# Substitutions in a nanobody against a phage DUF7273 domain

The surface covered by this nanobody was a largely hydrophobic patch on a DUF7273 domain-containing protein from Caudoviricetes, formed by two helical segments and the loop between them. Every structure and outcome described here was predicted by a model, and none was checked experimentally.

Target sequence: MSYLTPTEHDQRWDLSSELWTVSEELAIDGKPCNAEACAQLAIAVKNGEANILLAQGLLGHYENMIGA

Starting nanobody: DVQLVESGGGLVNPGGSLRLSCAASGRTSSIIITGWFRQAPGKEREFVVAILRSGKTQDAVSLEGRFTISRDNAKNTVYLQINSLRPEDTAVYYCASTGPPDFSTWNLEEYMAYWGQGTLVTVSS

Folding the sequences together gives this model.
């Protein structure tokens, strides 16, 4: 968390940004509970609290929910 | 909902190779991540390698690329190829997969909902 490497920091910020975008799209798509869950994941990724691989898998899961 | 069965463990010489299998049955289309973990005697279980539904893979950096994961969707089976085996690789190897999305944890091992019973790999020393 407080000692992330520069490369890991960049990965987490990029991933968090993607998750936040998907959260907004879920909310627009009428899925507010999933949007909130996705936003919480985005925060946890940025803070160094969420495993990156797990978050990448969940990003794909949330992306597949849009429009479904 | 998902049942996982590992196979392929056994006794191997140092420098050898082994391929482990993890056959999945049940609601396998819901799996987001399948991974391999291992537990050596007297040690905590540790992450080895995982594969996402997308096909993206990630291994533990400390394993120096000796562990490769692959998937055969037609057989609902995930494989772990272990190369250049060392005595310290002796462990019970577990296959694990995600279940329904759950936000009680962000730790990969804790997030895994379904676990196989394990297959023992012994590297002679």
């Amino acid at each position: 968390m407080s000692y992330l490497t520069p490369t890991e920091h960049d990965q987490r910020w990029d991933l968090s940004s993607e998750l936040w975008t998907v959260s907004e799209e879920l909310a627009i798509d009428g899925k507010p509970c999933n949007a909130e869950a996705c936003a919480q994941l985005a925060i946890a990724v940025k803070n160094g609290e969420a495993n990156i691989l797990l978050a990448q898998g969940l990003l794909g899961h949330y992306e597949n929910m849009i429009g479904a | 909902d998902v049942q996982l069965v590992e196979s392929g463990g056994g006794l191997v010489n140092p420098g050898g190779s082994l391929r482990l299998s993890c056959a999945a049955s049940g609601r396998t289309s819901s799996i987001i991540i399948t991974g391999w973990f291992r537990q050596a005697p007297g040690k905590e279980r540790e992450f080895v390698v995982a594969i996402l539904r997308s096909g993206k893979t990630q291994d533990a950096v400390s394993l120096e690329g000796r562990f490769t994961i692959s998937r055969d969707n037609a057989k609902n089976t995930v494989y772990l190829q272990i190369n250049s085996l060392r005595p310290e690789d002796t462990a019970v190897y577990y296959c694990a997969s995600t279940g329904p999305p759950d936000f009680s944890t962000w730790n990969l091992e804790e997030y895994m909902a379904y676990w196989g019973q394990g297959t023992l790999v012994t590297v002679s020393s």

Numbering runs sequentially along each chain rather than following an antibody scheme. Initially, the binder's CDR1 and CDR2 lay along the target helix running through L53 to H61. CDR3 touched that helix too, and extended to target A37, L41 and A44 on the other helix and A50 and N51 in the loop. Each step was compared with the template, meaning the best design up to that point.

## Step 1: N107D

In summary, N107D was predicted to be a neutral change. This CDR3 residue only grazed target L54, whether as amide or acid, so the new charge probably sat too far out to matter. Binder K56 lost its packing against target Q56 without evident cost. The template was unchanged.

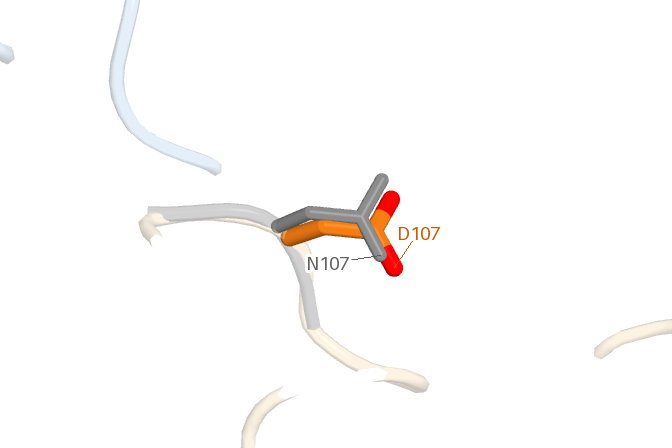
N107D, with the old side chain gray and the new one orange; target residues, blue in other close-ups, are too distant to be drawn. Only one of the repeated predictions is pictured each time, with dashes for its possible hydrogen bonds; the discussion ignores those that don't recur across predictions.

## Step 2: L52F/T105I/L108R

Incorporating L52F/T105I/L108R was predicted to reduce affinity sharply. Binder L52 in CDR2 had rested against target L53, Q56 and G57, while in CDR3, T105 had skimmed target L54 and L108 had touched target N51. The variant could not be placed reliably. Ring bulk against the helix or a new charge beside the patch could have been responsible, but the effects were inseparable, and all were discarded.

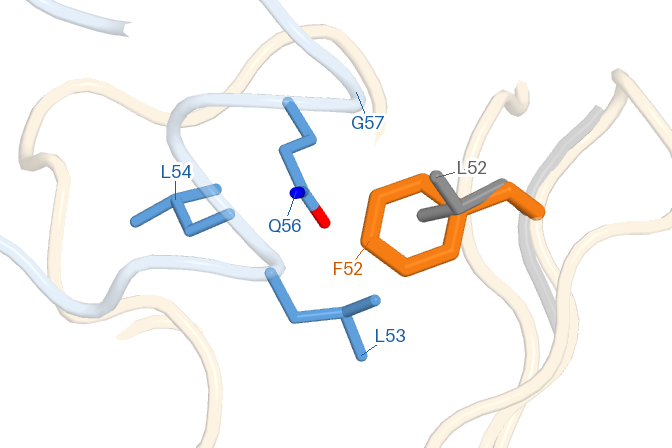
L52F near target L53, L54, Q56 and G57, with the variant laid onto the earlier pose.

## Step 3: L52E

Relative to the template, L52E raised predicted affinity. Glutamate kept the contacts with target L53 and G57 but gave up Q56. Elsewhere, binder Q58 gained a hydrogen bond to target N51, binder I33 reached target L53, and binder W106 reached target L58. An acid is no obvious partner for leucine and glycine, so the benefit may have come from these surrounding adjustments. This variant became the template.

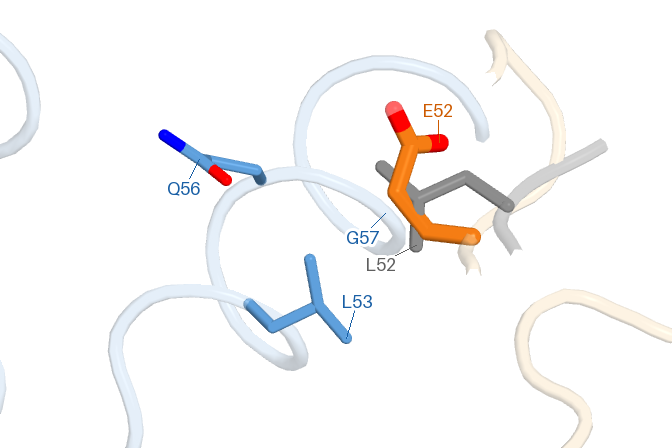
L52E beside target L53, Q56 and G57.

## Step 4: D102E/F103L/W106Y

Next came D102E/F103L/W106Y, which improved binding in the predictions. All lay in CDR3, where position 102 made no lasting target contact before or after. Binder F103 had touched target A37, and leucine added L41, a natural aliphatic partner. At binder 106, tyrosine retained target L41, A44 and A50 and the backbone hydrogen bond to N51, while exchanging L58 for E49.

The smaller side chains may have fitted together better against the helix, although this step could not apportion the credit. The whole set was carried forward.

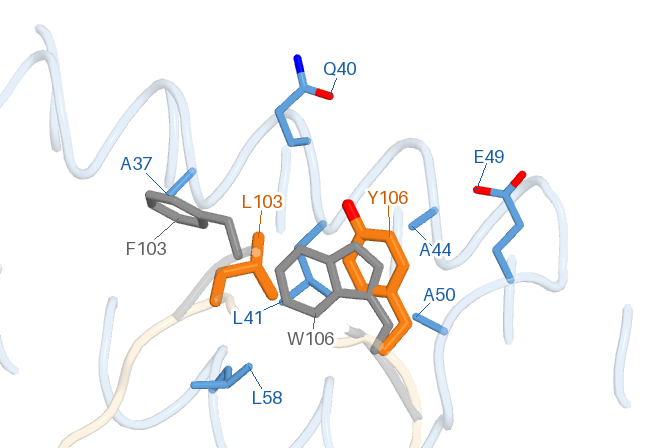
W106Y and F103L among target A37, Q40, L41, A44, E49, A50 and L58.

## Step 5: Y106T

With Y106T, the modelled interaction was severely undermined. Threonine preserved the backbone hydrogen bond to target N51 and the contact with A50, but no longer reached L41, A44 or E49. Main-chain pairing was apparently insufficient without a ring to cover the neighbouring surface, and tyrosine stayed.

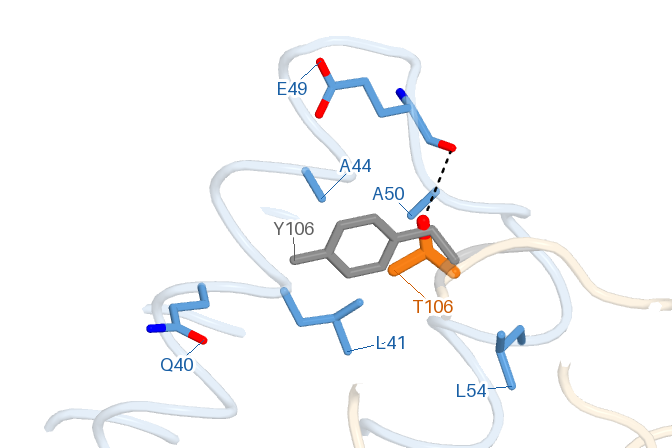
Y106T with target Q40, L41, A44, E49, A50 and L54.

## Step 6: I33L

The verdict on I33L was a large predicted setback. Both isomers contacted target L53 and L54 from CDR1, so the local contacts did not explain the loss. However, binder L103 parted from target L41, suggesting that moving the side-chain branch altered how the nanobody sat. Isoleucine was retained.

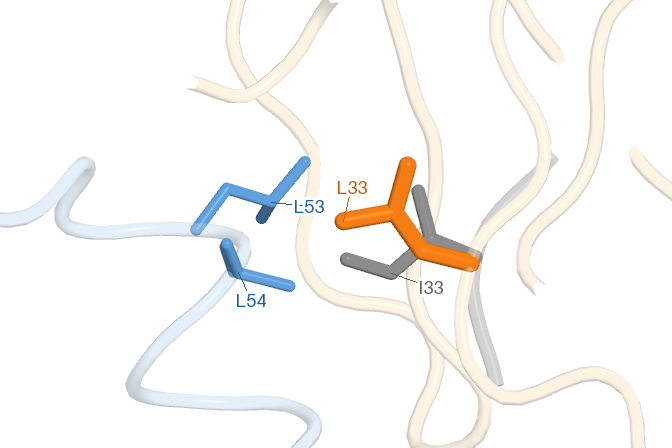
I33L against target L53 and L54.

## Step 7: P101N

Introducing P101N was expected to cut affinity substantially. Binder P101, in CDR3, had lain against target H61; asparagine found no stable partner, and the pose shifted. Proline offers both a nonpolar ring and a restrained backbone, and losing either could have unseated the loop. The substitution was dropped.

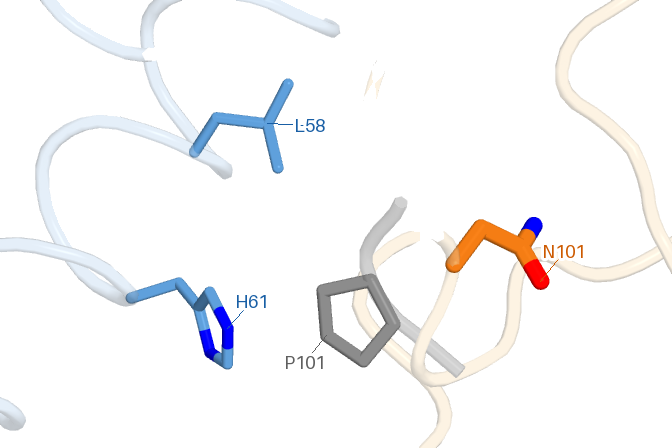
P101N near target L58 and H61.

## Step 8: I33W/L103W/N107K

Against the template, I33W/L103W/N107K greatly lowered predicted affinity. No trustworthy pose emerged. Binder I33 had met target L53 and L54, and binder L103 had met target A37 and L41, whereas binder N107 was peripheral. Putting indoles at both packed sites plausibly overcrowded the interface, but no single substitution could be blamed. None was kept.

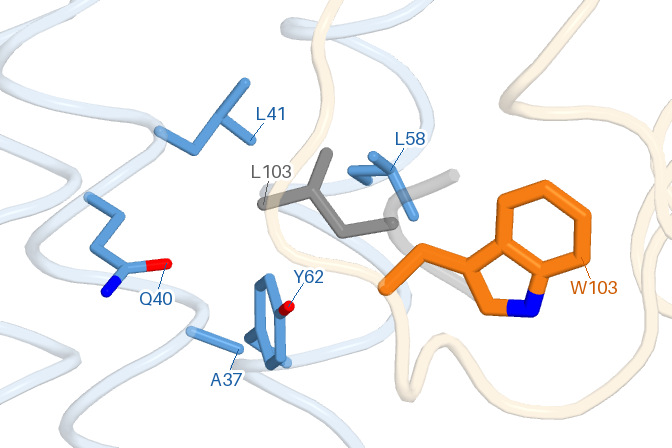
L103W amid target A37, Q40, L41, L58 and Y62.

## Step 9: P101M

Then came P101M, which made computed binding much worse. Methionine maintained the contact with target H61 and added target L58, yet was rejected. Since asparagine had also fared badly, simply touching H61 seemed less important than proline's compact shape or its hold on the CDR3 backbone.

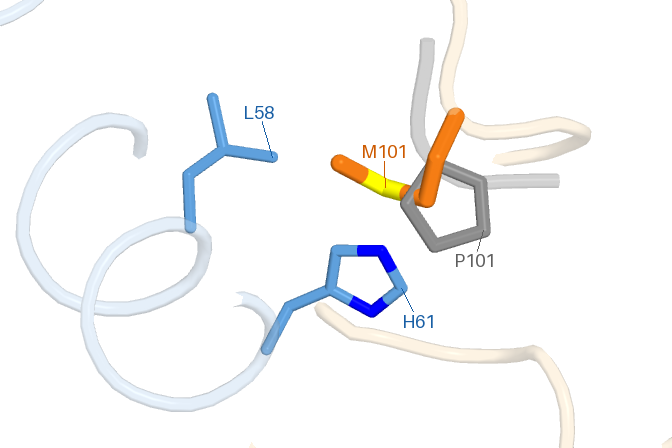
P101M alongside target L58 and H61.

## Step 10: I33S

Owing to I33S, the predicted interaction was badly weakened, and the nanobody's placement became uncertain. A small, polar serine could hardly replace the hydrocarbon surface that isoleucine had presented to target L53 and L54. Together with I33L, this suggested a need for both nonpolar bulk and a particular shape. The template stood.

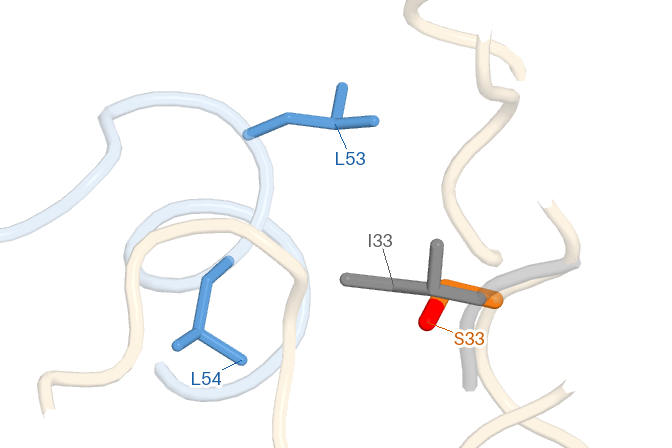
I33S by target L53 and L54, with the variant superposed on the earlier pose.

## Step 11: E52L

In sum, E52L was a predicted improvement. Glutamate had by now been touching only target L53, and leucine recovered Q56 and G57. Binder framework residue F47 also met target L53, and binder L108 met target L54, although the hydrogen bond from binder Q58 to target N51 disappeared.

This reversed step 3, yet each direction had been favoured in its turn. CDR3 had changed in between, so the preference at 52 may have depended on how that loop seated the binder. The leucine variant became the template.

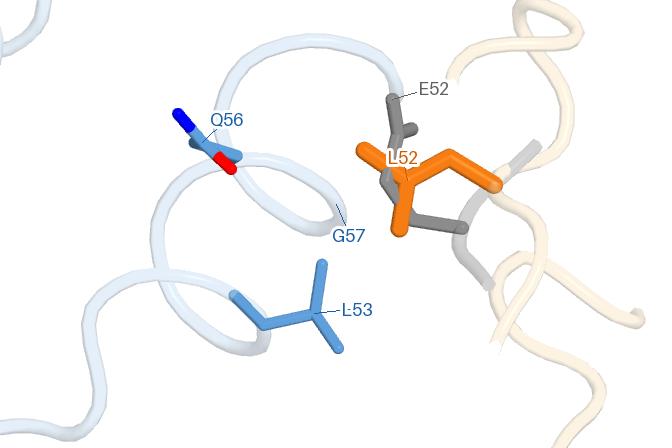
E52L next to target L53, Q56 and G57.

## Step 12: P101G

Adding P101G was predicted to reduce affinity markedly. Glycine lost the contact with target H61, and binder L103 left target L41. A new hydrogen bond between binder K56 and target Q56 did not compensate. The result fitted the idea that proline organised CDR3, since glycine permits the most backbone freedom. Proline remained.

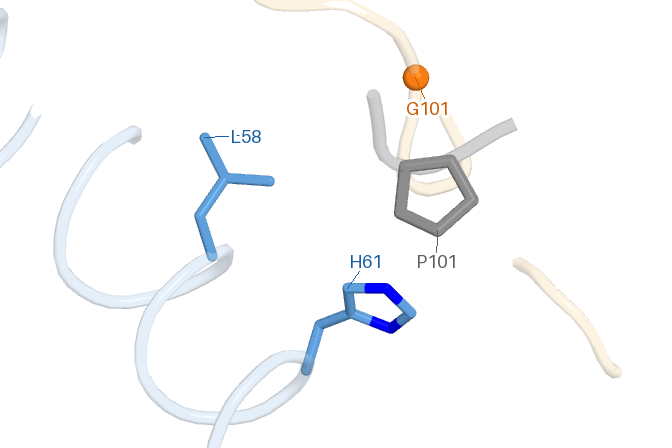
P101G near target L58 and H61.

## Step 13: I33V

With the template as baseline, I33V lowered computed affinity considerably. Valine, one carbon shorter, held target L54 but lost L53. Binder I32, F47 and L103 also separated from target L58, L53 and L41, respectively. Binder K56 gained target L53, binder P101 gained target L58, and binder Q58 regained its hydrogen bond to target N51, to no avail. Beta branching apparently needed isoleucine's full length as well, so valine was rejected.

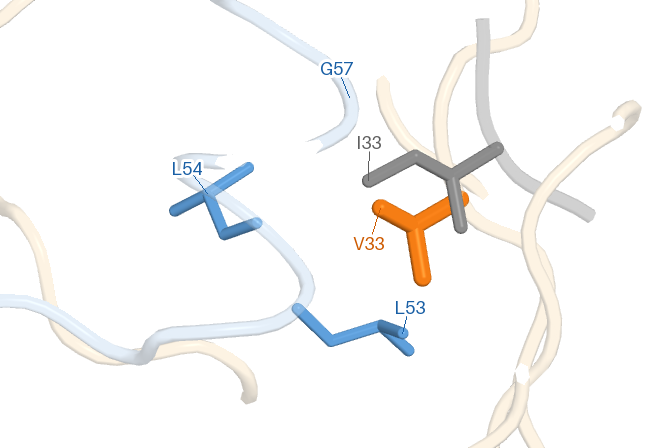
I33V facing target L53, L54 and G57.

## Step 14: Y106W

Consider Y106W, which worsened predicted binding. Tryptophan kept all of tyrosine's partners, including the backbone hydrogen bond to target N51, and added target Q40. However, binder F47 lost target L53, perhaps because the larger ring nudged the nanobody aside. The penalty was milder than threonine's, consistent with a preference for an aromatic ring of moderate size. Keeping tyrosine was favoured, which suggested that it had contributed in step 4.

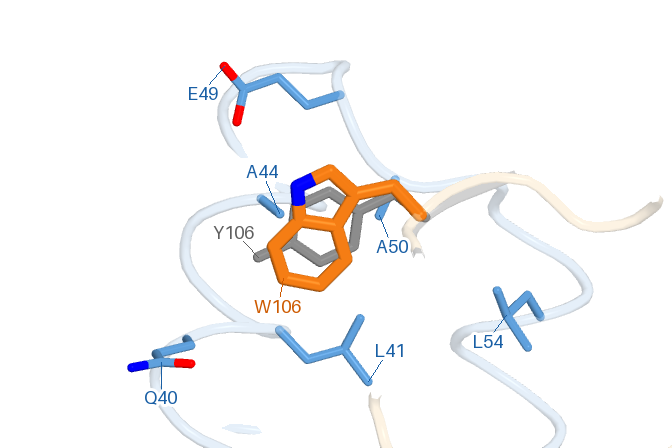
Y106W surrounded by target Q40, L41, A44, E49, A50 and L54.

## Step 15: Y111D

Because of Y111D, the modelled interaction was greatly weakened. Aspartate at this CDR3 position still touched target L54, but a carboxylate is a poor replacement for a ring against leucine. The loop also appeared to slip: binder P100 replaced P101 at target H61, binder L103 lost target A37, and binder F47 lost target L53. The template kept Y111.

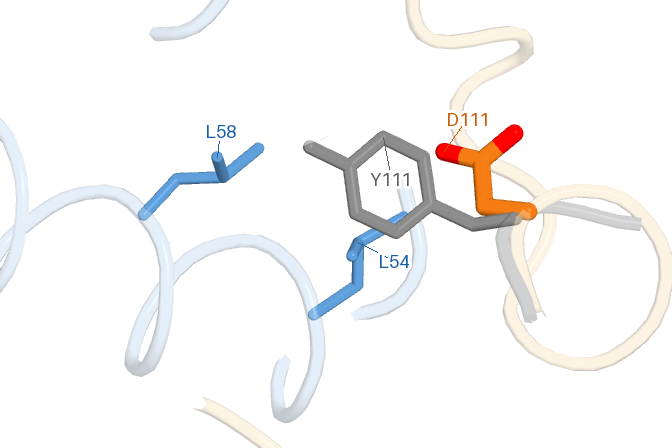
Y111D beside target L54 and L58.

## Step 16: L103M

Overall, L103M was a major predicted setback. Methionine retained target L41 but traded A37 for L58, and binder F47 again lost target L53. Hydrophobicity alone evidently did not suffice; branched leucine may have filled the space by A37 better than a flexible, unbranched chain. Leucine stayed.

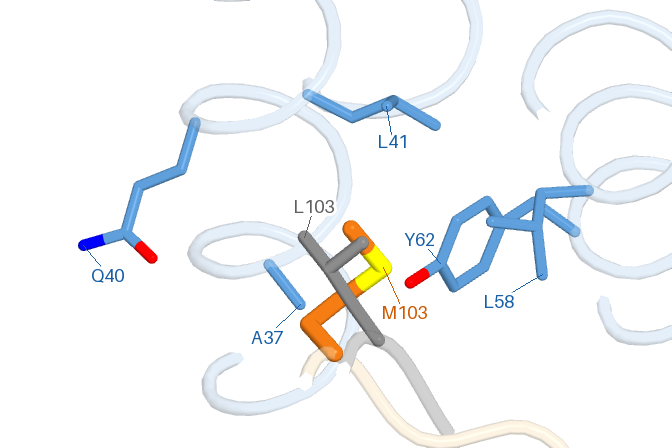
L103M among target A37, Q40, L41, L58 and Y62.

## Step 17: P101Y

Incorporating P101Y was expected to reduce affinity steeply. Tyrosine made no persistent target contact. Binder I32 moved from target L58 to H61, binder L103 moved from target A37 to L58, and binder K56 formed a hydrogen bond to target Q56. An aromatic ring thus served no better than the other replacements, again pointing to proline's geometry, and it was discarded.

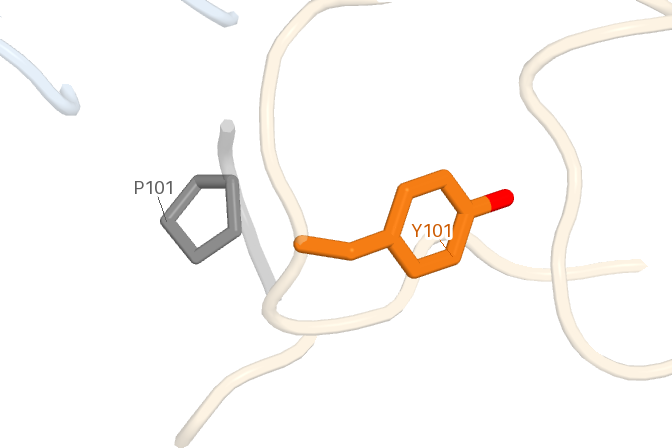
P101Y, with the old binder laid onto the new pose and no target residue near enough to be drawn.

## The resulting design

The best design was the template from step 11, which differed from the start by D102E/F103L/W106Y. It was predicted to bind far better than the starting nanobody, with a confidently modelled interface.

Final nanobody: DVQLVESGGGLVNPGGSLRLSCAASGRTSSIIITGWFRQAPGKEREFVVAILRSGKTQDAVSLEGRFTISRDNAKNTVYLQINSLRPEDTAVYYCASTGPPELSTYNLEEYMAYWGQGTLVTVSS

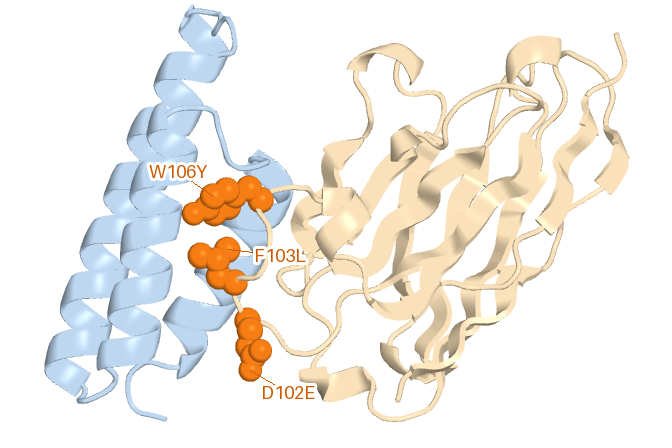
The final complex, with the target pale blue, the binder pale orange and side chains that differ from the start as orange spheres.

## What this target wants

The predictions favoured closely fitted nonpolar side chains. Target L53 and L54 formed a hub, met by binder I33 and surrounded by binder F47, L52, Q58, L108 and Y111, with binder I32 farther along at target G57 and L58. Position 33 called specifically for isoleucine, and 111 preferred tyrosine to an acid. Leucine was favoured at 52 alongside the final CDR3, although glutamate had been preferred earlier.

Within CDR3, the models favoured proline at 101 against target H61 and leucine at 103 against target A37 and L41. Tyrosine at 106 covered target L41, A44, E49 and A50 while its backbone paired with N51. Peripheral position 107 tolerated aspartate.

The changes to avoid were replacing P101, shrinking or reshaping I33, removing or enlarging the ring at 106, and putting methionine at 103 or aspartate at 111. Combinations introducing large aromatics at packed sites also fared poorly. Extra contacts did not reliably improve predicted binding, particularly when packing was lost elsewhere.